Substitutions in a nanobody against a Neisseria adhesin

The target was an adhesin from Neisseria: MIAACATHIPASGFYADESYAKRSEGYDWVGIDIAQIDREHYRVTVNSRSDTNRPTCSGNFTARVVGRDTLQVDSEQGPFQLVFGKDSLTIDSEEDDRILYYFCRGGASLIGEYHKFR

The starting binder was a 122-residue nanobody: QVQLQESGGGLVQAGGSLRLSCAASGNLSNFKLMGWYRQAPGKEREFVAGINSRGFTIYADSVKGRFTISRDNAKNTVYLQMNSLKPEDTAVYYCAVSLRRRGFRENGFDYWGQGTQVTVSS

Predicted starting complex, target first:
């Protein structure tokens, strides 16, 4: 019953790095919005602090479900994964760290753990 | 607790070279992220170069091709080789490290050095 497996991925959510809670103090942050499109696909949107002309990280992706707790983005720069925990997600790539720096500026990257806020 | 000590700063003529060193009091192999930042008078601190535990390196556009970050785990030291120096490189340079795997964002570093002055004269 492969196609009928339940996932542990919420239908929607906003996840952000630990600096998001201190955003009013001027801390730089990265946030990840997810929204389910259909059974096998999600919209993944990368946001960052918006008080500058140029966001630290940005991106808008269609991700596919590749496991009970895992989304994969097949970006033009290569694949990367979002792995979901209880109230968190972790972004990483098994192949090449360079992929996750491409979507960011100033040495920032998408790599790391994000905690659910909404 | 980790302590970081920078050295190797100083006064140098434009076109010259310097090598900055950052000695860490902890085991460098435990750090997931190591980087260099700089702050010129009247400017915000800015990213210069980073290296992570997988050996991936990244550089600010303003220093690409001129600066090289490296590490020596046996000596517990991170280096910044700075070649073809320009007056615009004048700043206090800070070493930073993190125990967590993340991008080279300023607020993602757990420990910071005190800084070393680099002055490039024309």
């Amino acid at each position: 019953m492969i196609a009928a497996c339940a996932t542990h991925i919420p239908a929607s959510g906003f996840y952000a790095d630990e600096s998001y809670a201190k955003r009013s103090e001027g801390y730089d942050w990265v946030g990840i919005d997810i929204a389910q499109i259909d059974r096998e696909h999600y919209r993944v949107t990368v946001n960052s602090r918006s008080d500058t002309n140029r966001p630290t990280c940005s991106g808008n992706f269609t991700a596919r479900v590749v496991g009970r707790d895992t989304l994969q983005v097949d970006s033009e720069q290569g694949p990367f994964q979002l792995v979901f925990g209880k109230d968190s997600l972790t972004i990483d790539s098994e192949e090449d760290d360079r992929i996750l720096y491409y979507f960011c500026r100033g040495g920032a990257s998408l790599i790391g753990e994000y905690h659910k806020f909404r | 607790q980790v302590q970081l000590q920078e050295s190797g700063g100083g006064l140098v003529q434009a076109g010259g070279s310097l090598r900055l060193s950052c000695a860490a009091s902890g085991n460098l192999s435990n750090f997931k992220l190591m980087g260099w930042y700089r702050q010129a008078p009247g400017k915000e601190r800015e990213f210069v170069a980073g290296i992570n535990s997988r050996g991936f390196t990244i550089y600010a556009d303003s220093v690409k091709g001129r600066f090289t970050i490296s590490r020596d785990n046996a000596k517990n030291t991170v280096y910044l080789q700075m070649n073809s120096l320009k007056p615009e490189d004048t700043a206090v340079y800070y070493c930073a490290v993190s125990l967590r795997r993340r991008g080279f964002r300023e607020n993602g570093f757990d420990y910071w050095g005190q800084g070393t002055q680099v002055t490039v004269s024309s």

The site had an acidic stretch running from target D92 to D97, a surface formed by target Y101, G106 and G107, and another acidic area around target E18 and D28. The nanobody met it with its CDR2 and CDR3 loops and framework residue F47. Numbering runs sequentially along each chain, not by an antibody scheme. Nothing was measured: structures were computed, and each verdict came from scoring a predicted interface.

Variant 1. R54L, in CDR2, lowered predicted affinity relative to the starting design. The arginine had formed a salt bridge with target D97 and a hydrogen bond to the backbone of target S93. Leucine can make neither, which may explain why the variant could not be placed reliably.

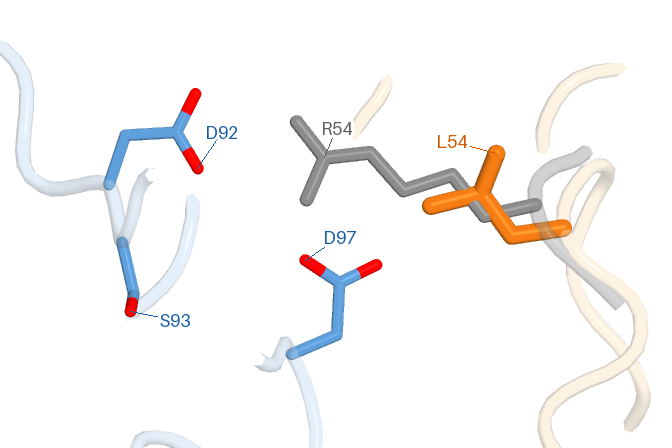
R54L is shown near target D92, S93 and D97, with the old side chain gray, the new one orange and target residues blue. Each close-up shows one of several predicted models, with close polar atoms joined by dashes; the text goes by what most predictions agree on, which may be fewer bonds.

Variant 2. F56E, also in CDR2, was predicted to be damaging. The ring had rested against target D97, R98 and Y101. No dependable complex emerged, plausibly because glutamate gave up that packing and brought a negative charge toward an aspartate.

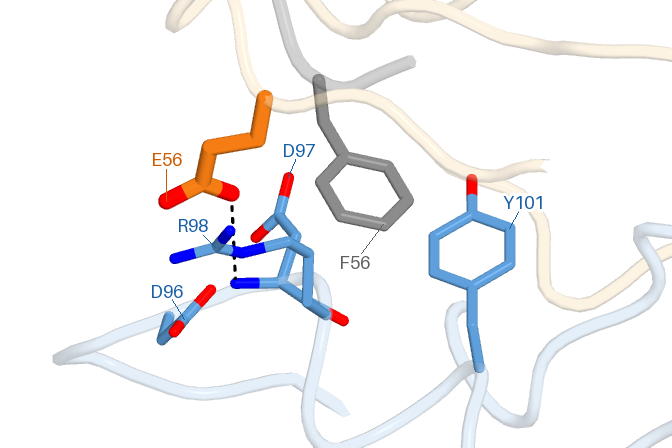
F56E is shown beside target D96, D97, R98 and Y101.

Variant 3. For F104Y, in CDR3, the predicted effect was negative. Binder F104 had lain against target Y101 and G107, with a main-chain hydrogen bond to the latter. Tyrosine adds only a hydroxyl, so the spot may have lacked room or a partner for it, though the variant's placement was uncertain.

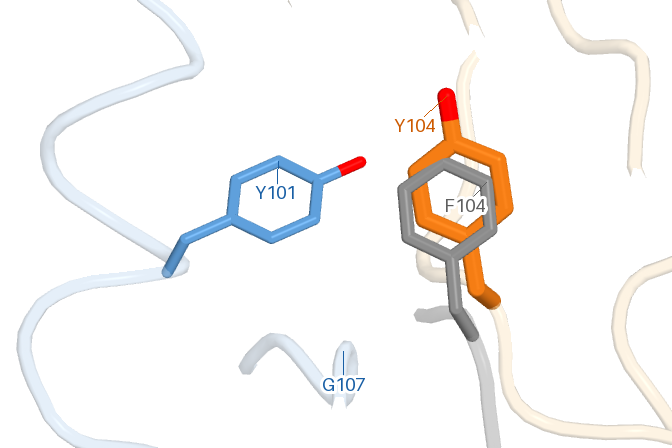
F104Y is shown with target Y101 and G107.

Variant 4. F104L was inferior by the score. Leucine kept the hydrophobic character but gave no convincing binding mode, suggesting that the flat ring mattered for fitting against target Y101 and G107.

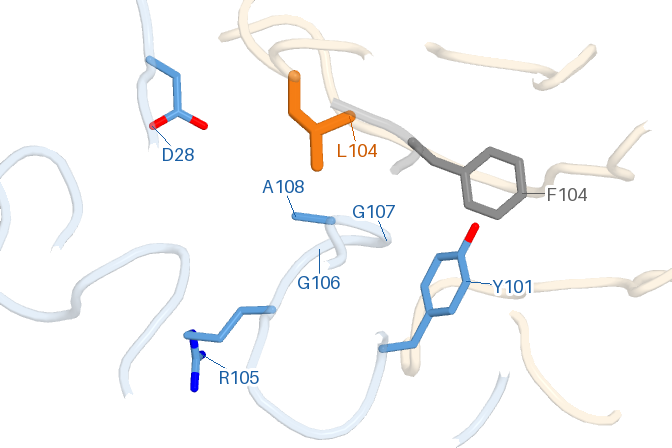
F104L is laid onto the earlier pose, near target Y101, G106, G107 and A108.

Variant 5. I58T/F104S was expected to hurt. Binder I58, in CDR2, and F104 had both packed against target Y101, and small polar replacements probably left it poorly covered. The geometry was unresolved and the two effects could not be separated. The starting design remained the current lead.

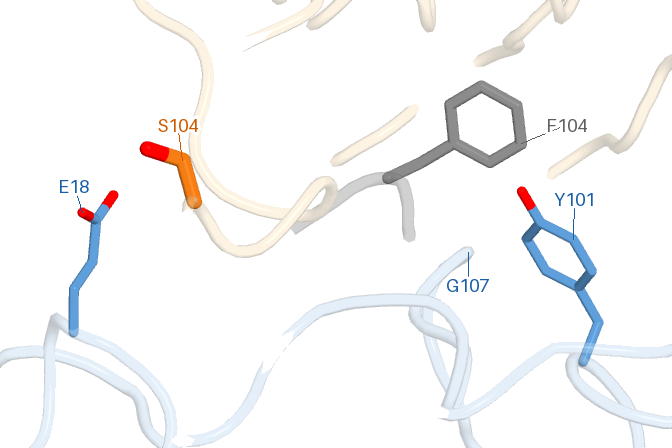
F104S is overlaid on the earlier pose, with target E18, Y101 and G107.

Variant 6. N52T, in CDR2, gave much higher predicted affinity and became the current lead. Threonine kept the hydrogen bond to target D97 and also packed against that residue. Binder R54 gained a hydrogen bond to the target E94 backbone, and the backbone of binder R102 gained one to target Y101. The compact, branched side chain may have seated the loops better, outweighing the loss of links from binder R100, G103 and N107 to target E18, S109 and D28, respectively.

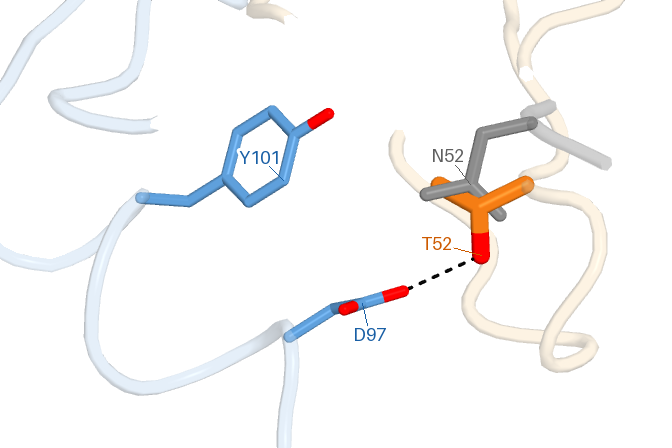
N52T is shown beside target D97 and Y101.

Variant 7. R54W/N107G had a strongly negative predicted effect. Binder R54 had engaged target S93, E94 and D97, while binder N107, in CDR3, had hydrogen-bonded to target S19. No trustworthy pose was found. Putting a bulky neutral ring in the acidic stretch was a likely cause, although the pair did not isolate it.

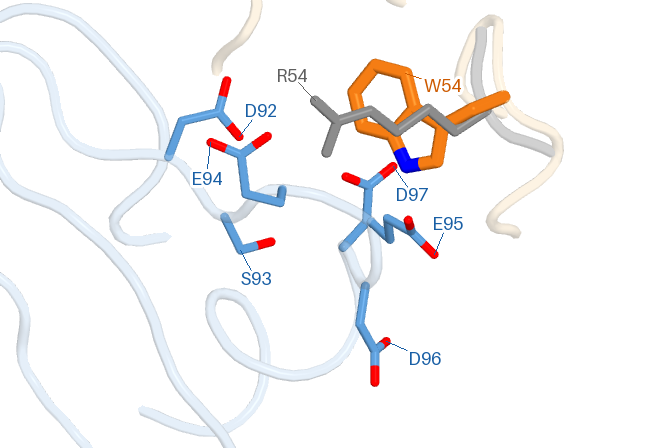
R54W is laid onto the earlier pose, along target D92 through D97.

Variant 8. T52P was predicted to be damaging. Proline packed against target Y101 but, lacking a hydroxyl, gave up the hydrogen bond to target D97. The hydrogen bonds that binder R54 and R102 had gained with threonine also disappeared, supporting the idea that T52 helped position other contacts.

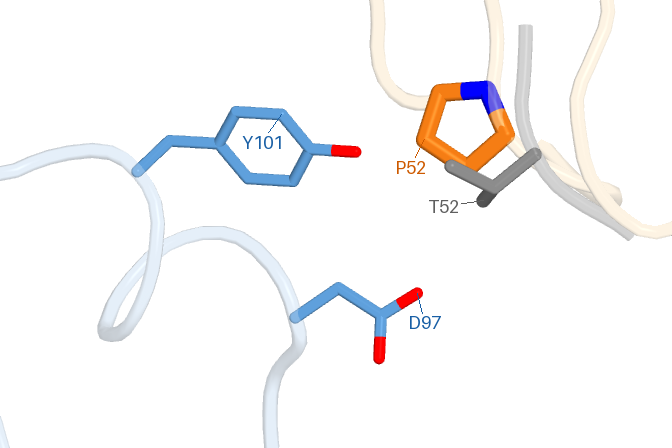
T52P is shown with target D97 and Y101.

Variant 9. R102G, in CDR3, was predicted to be advantageous and was carried forward. The arginine had paired with target E18 in the starting design, but in the current lead its only steady contact was a backbone hydrogen bond to target Y101. Glycine preserved that bond, and binder T52 gained packing against the same tyrosine. Shedding an idle side chain may have let the loop settle.

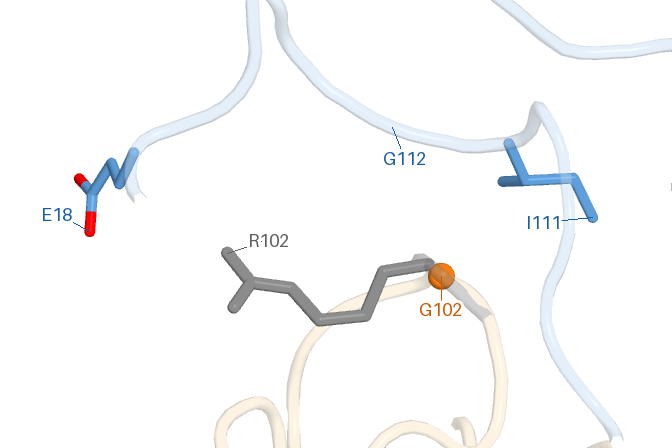
R102G is shown near target E18, I111 and G112.

Variant 10. With G103L, predicted affinity was far lower. This CDR3 glycine had only brushed target Y101, G107, A108, S109 and I111. The variant found no credible placement, so those light contacts probably marked a tight space with no room for leucine.

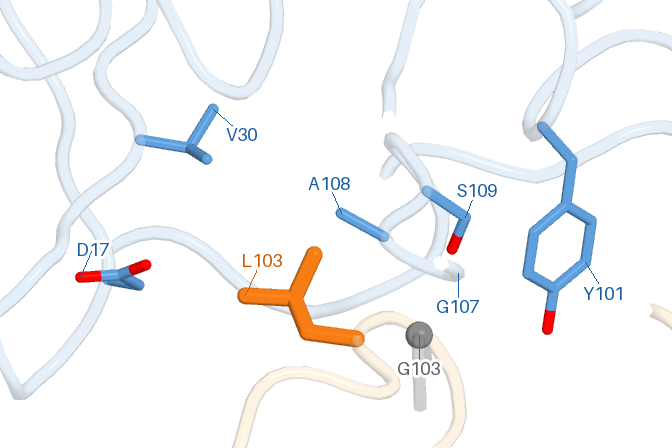
G103L is shown among target Y101, G107, A108 and S109.

Variant 11. R105P, in CDR3, was expected to hurt badly. The arginine had made a salt bridge with target D17, hydrogen-bonded to the target D28 backbone and leaned on target A108. Proline lacks that charge and reach and constrains the loop, any of which could explain why no reliable complex was modelled.

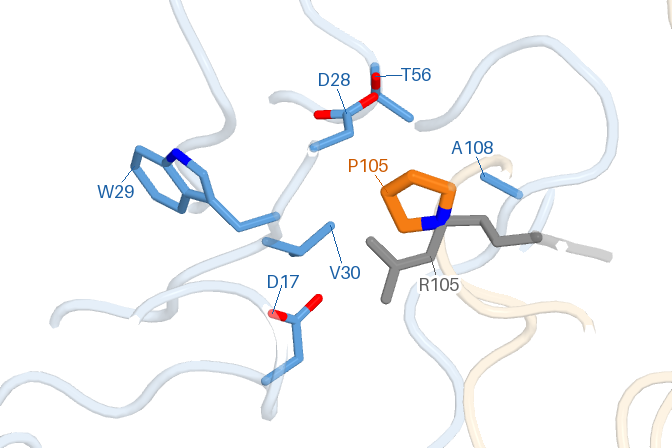
R105P is shown near target D17, D28, V30 and A108.

Variant 12. F104I was far inferior by the score. Its pose was uncertain, but branched isoleucine, like leucine earlier, seemed a poor substitute for a ring lying against target Y101 and G107.

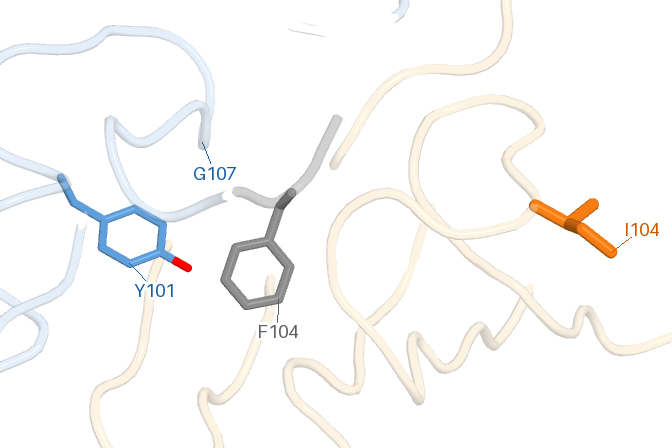
F104I is overlaid on the earlier pose, beside target Y101 and G107.

Variant 13. The predicted effect of F56Y/R101K was negative. The new tyrosine kept contact with target R98 and Y101 but not D97. In CDR3, lysine still reached target D92 and I111 but lost arginine's salt bridge to target D97. Binder R54 also stopped packing there. Both conservative changes thus withdrew contacts from one aspartate, and neither could be blamed alone.

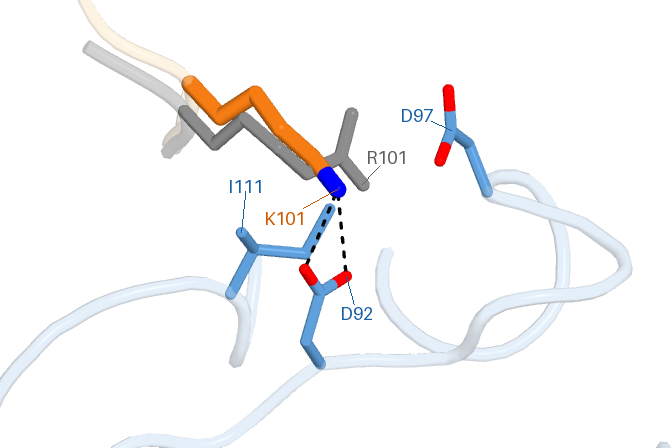
R101K is shown with target D92, D97 and I111.

Variant 14. L99S/E106S, in CDR3, was superior by the score and joined the current lead. Neither original residue had a steady target contact, and of the serines only S106 grazed target S19. Binder R105 switched its salt bridge from target D17 to D28 and gained packing against target G106, while binder N107 lost its bond to target S19. The benefit may have come from reshaping the loop or removing a negative charge near an acidic surface, but the credit could not be divided.

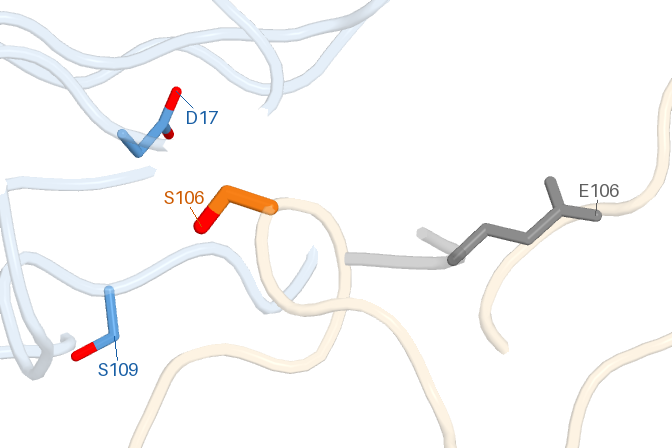
E106S is shown near target D17 and S109, with the old binder laid onto the new pose.

Variant 15. K32E/N107G was predicted to be tolerated, with essentially no change, and was not kept. Neither binder K32, in CDR1, nor by now N107 touched the target consistently, and nor did their replacements. Binder R105 moved back from target D28 to D17 at no apparent net cost.

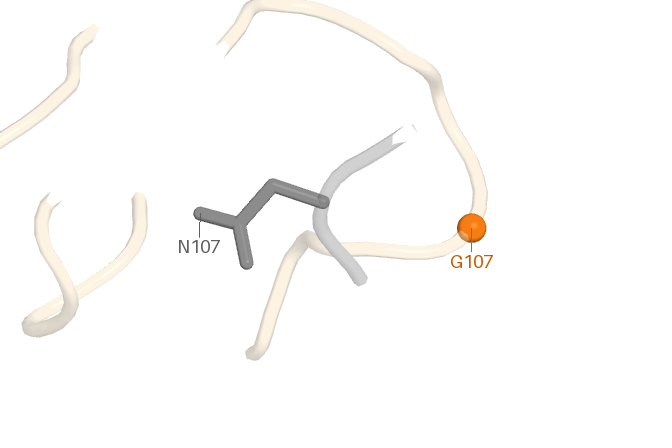
N107G is shown with the old binder laid onto the new pose and no target residue close enough to draw.

Variant 16. G103I/F104E was predicted to be severely damaging. It put bulk where glycine had fitted and a charge where the ring had met target Y101 and G107. No clear pose emerged, and given the earlier single substitutions at these positions, either change might have sufficed.

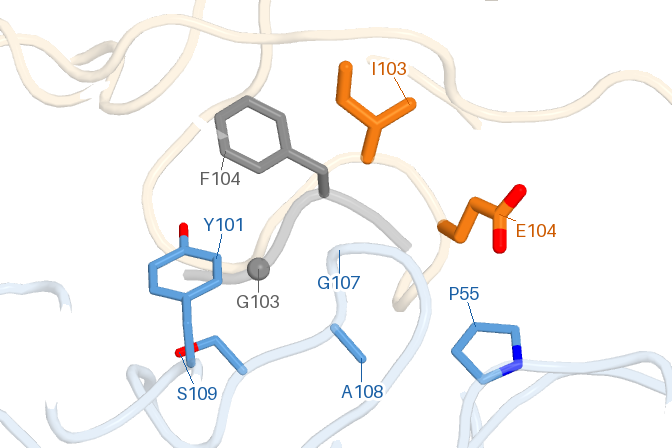
G103I/F104E is laid onto the earlier pose, near target Y101, G107, A108 and S109.

Variant 17. R100Q, in CDR3, lowered predicted affinity. In the current lead, this arginine had regained its salt bridge with target E18, whereas neutral glutamine made no lasting contact. Binder R54 also lost a salt bridge it had acquired with target D92, so the cost may have been partly indirect.

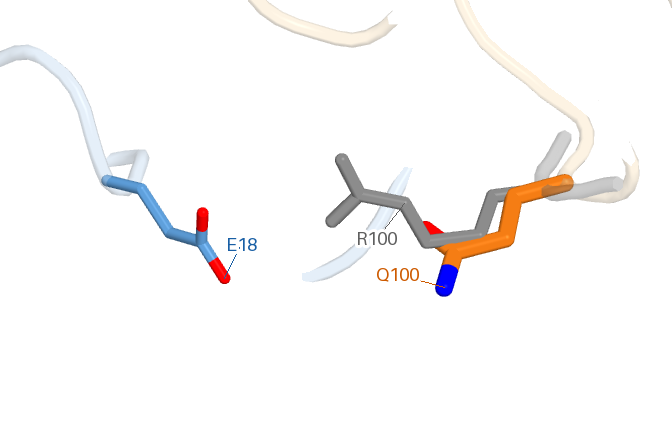
R100Q is shown beside target E18.

Variant 18. R54N/R101Y was expected to hurt greatly. Each arginine had formed salt bridges with target D92 and D97. Asparagine managed only a hydrogen bond to target D97, tyrosine kept only the packing against target I111, and binder T52 lost its packing too. Leaving the acidic stretch without these positive partners was the likeliest explanation.

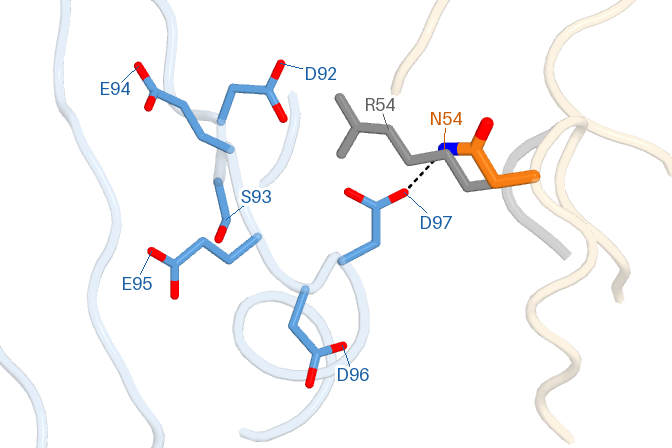
R54N is shown along target D92 through D97.

Variant 19. For R54Y/G103R, the predicted effect was strongly negative. The pair removed a charge facing target D92 and D97 and put a long side chain into the apparently narrow space by target G107 and S109. With no dependable structure, the share of each remained unknown.

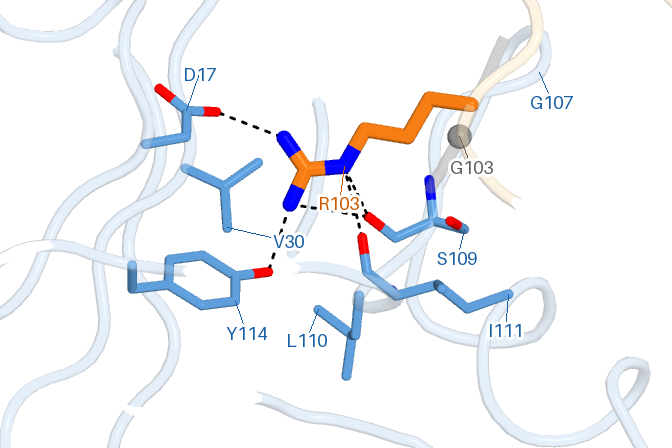
G103R is shown near target D17, G107, S109 and I111.

The best design was variant 14, carrying N52T/L99S/R102G/E106S, with a confidently modelled interface and much higher predicted affinity than the start: QVQLQESGGGLVQAGGSLRLSCAASGNLSNFKLMGWYRQAPGKEREFVAGITSRGFTIYADSVKGRFTISRDNAKNTVYLQMNSLKPEDTAVYYCAVSSRRGGFRSNGFDYWGQGTQVTVSS

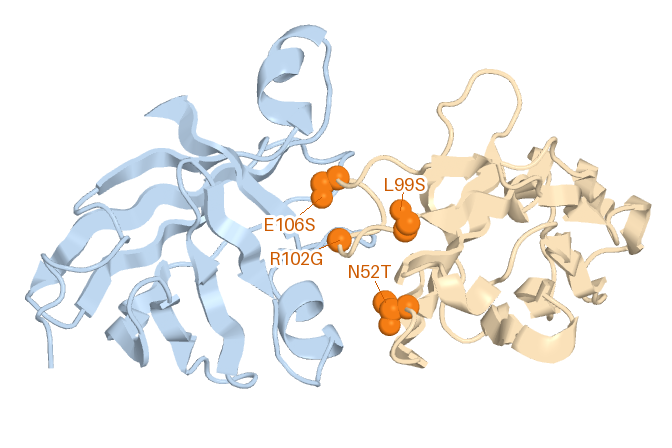
The whole final complex is shown with the target pale blue, the binder pale orange and side chains that differ from the start as orange spheres.

Against this target, the predictions favored positive charge facing the acidic residues: binder R54 and R101 at target D92 and D97, binder R100 at target E18, and binder R105 near target D17 or D28. Charge seemed useful where it had a partner, since binder position 102, which bonded through its backbone, did better as glycine. At binder position 52 they preferred threonine, which both hydrogen-bonded to and packed against target D97.

They also favored a hydrophobic face of binder F47, F56, I58 and F104 over target Y101, G106 and G107, although F47 was never varied and I58 never alone. Serines at binder positions 99 and 106 were favored as a pair. The changes to avoid in the binder were neutralizing the paired arginines, putting acids in the hydrophobic face, adding bulk at G103, introducing proline at 52 or 105, and replacing F104, even with tyrosine.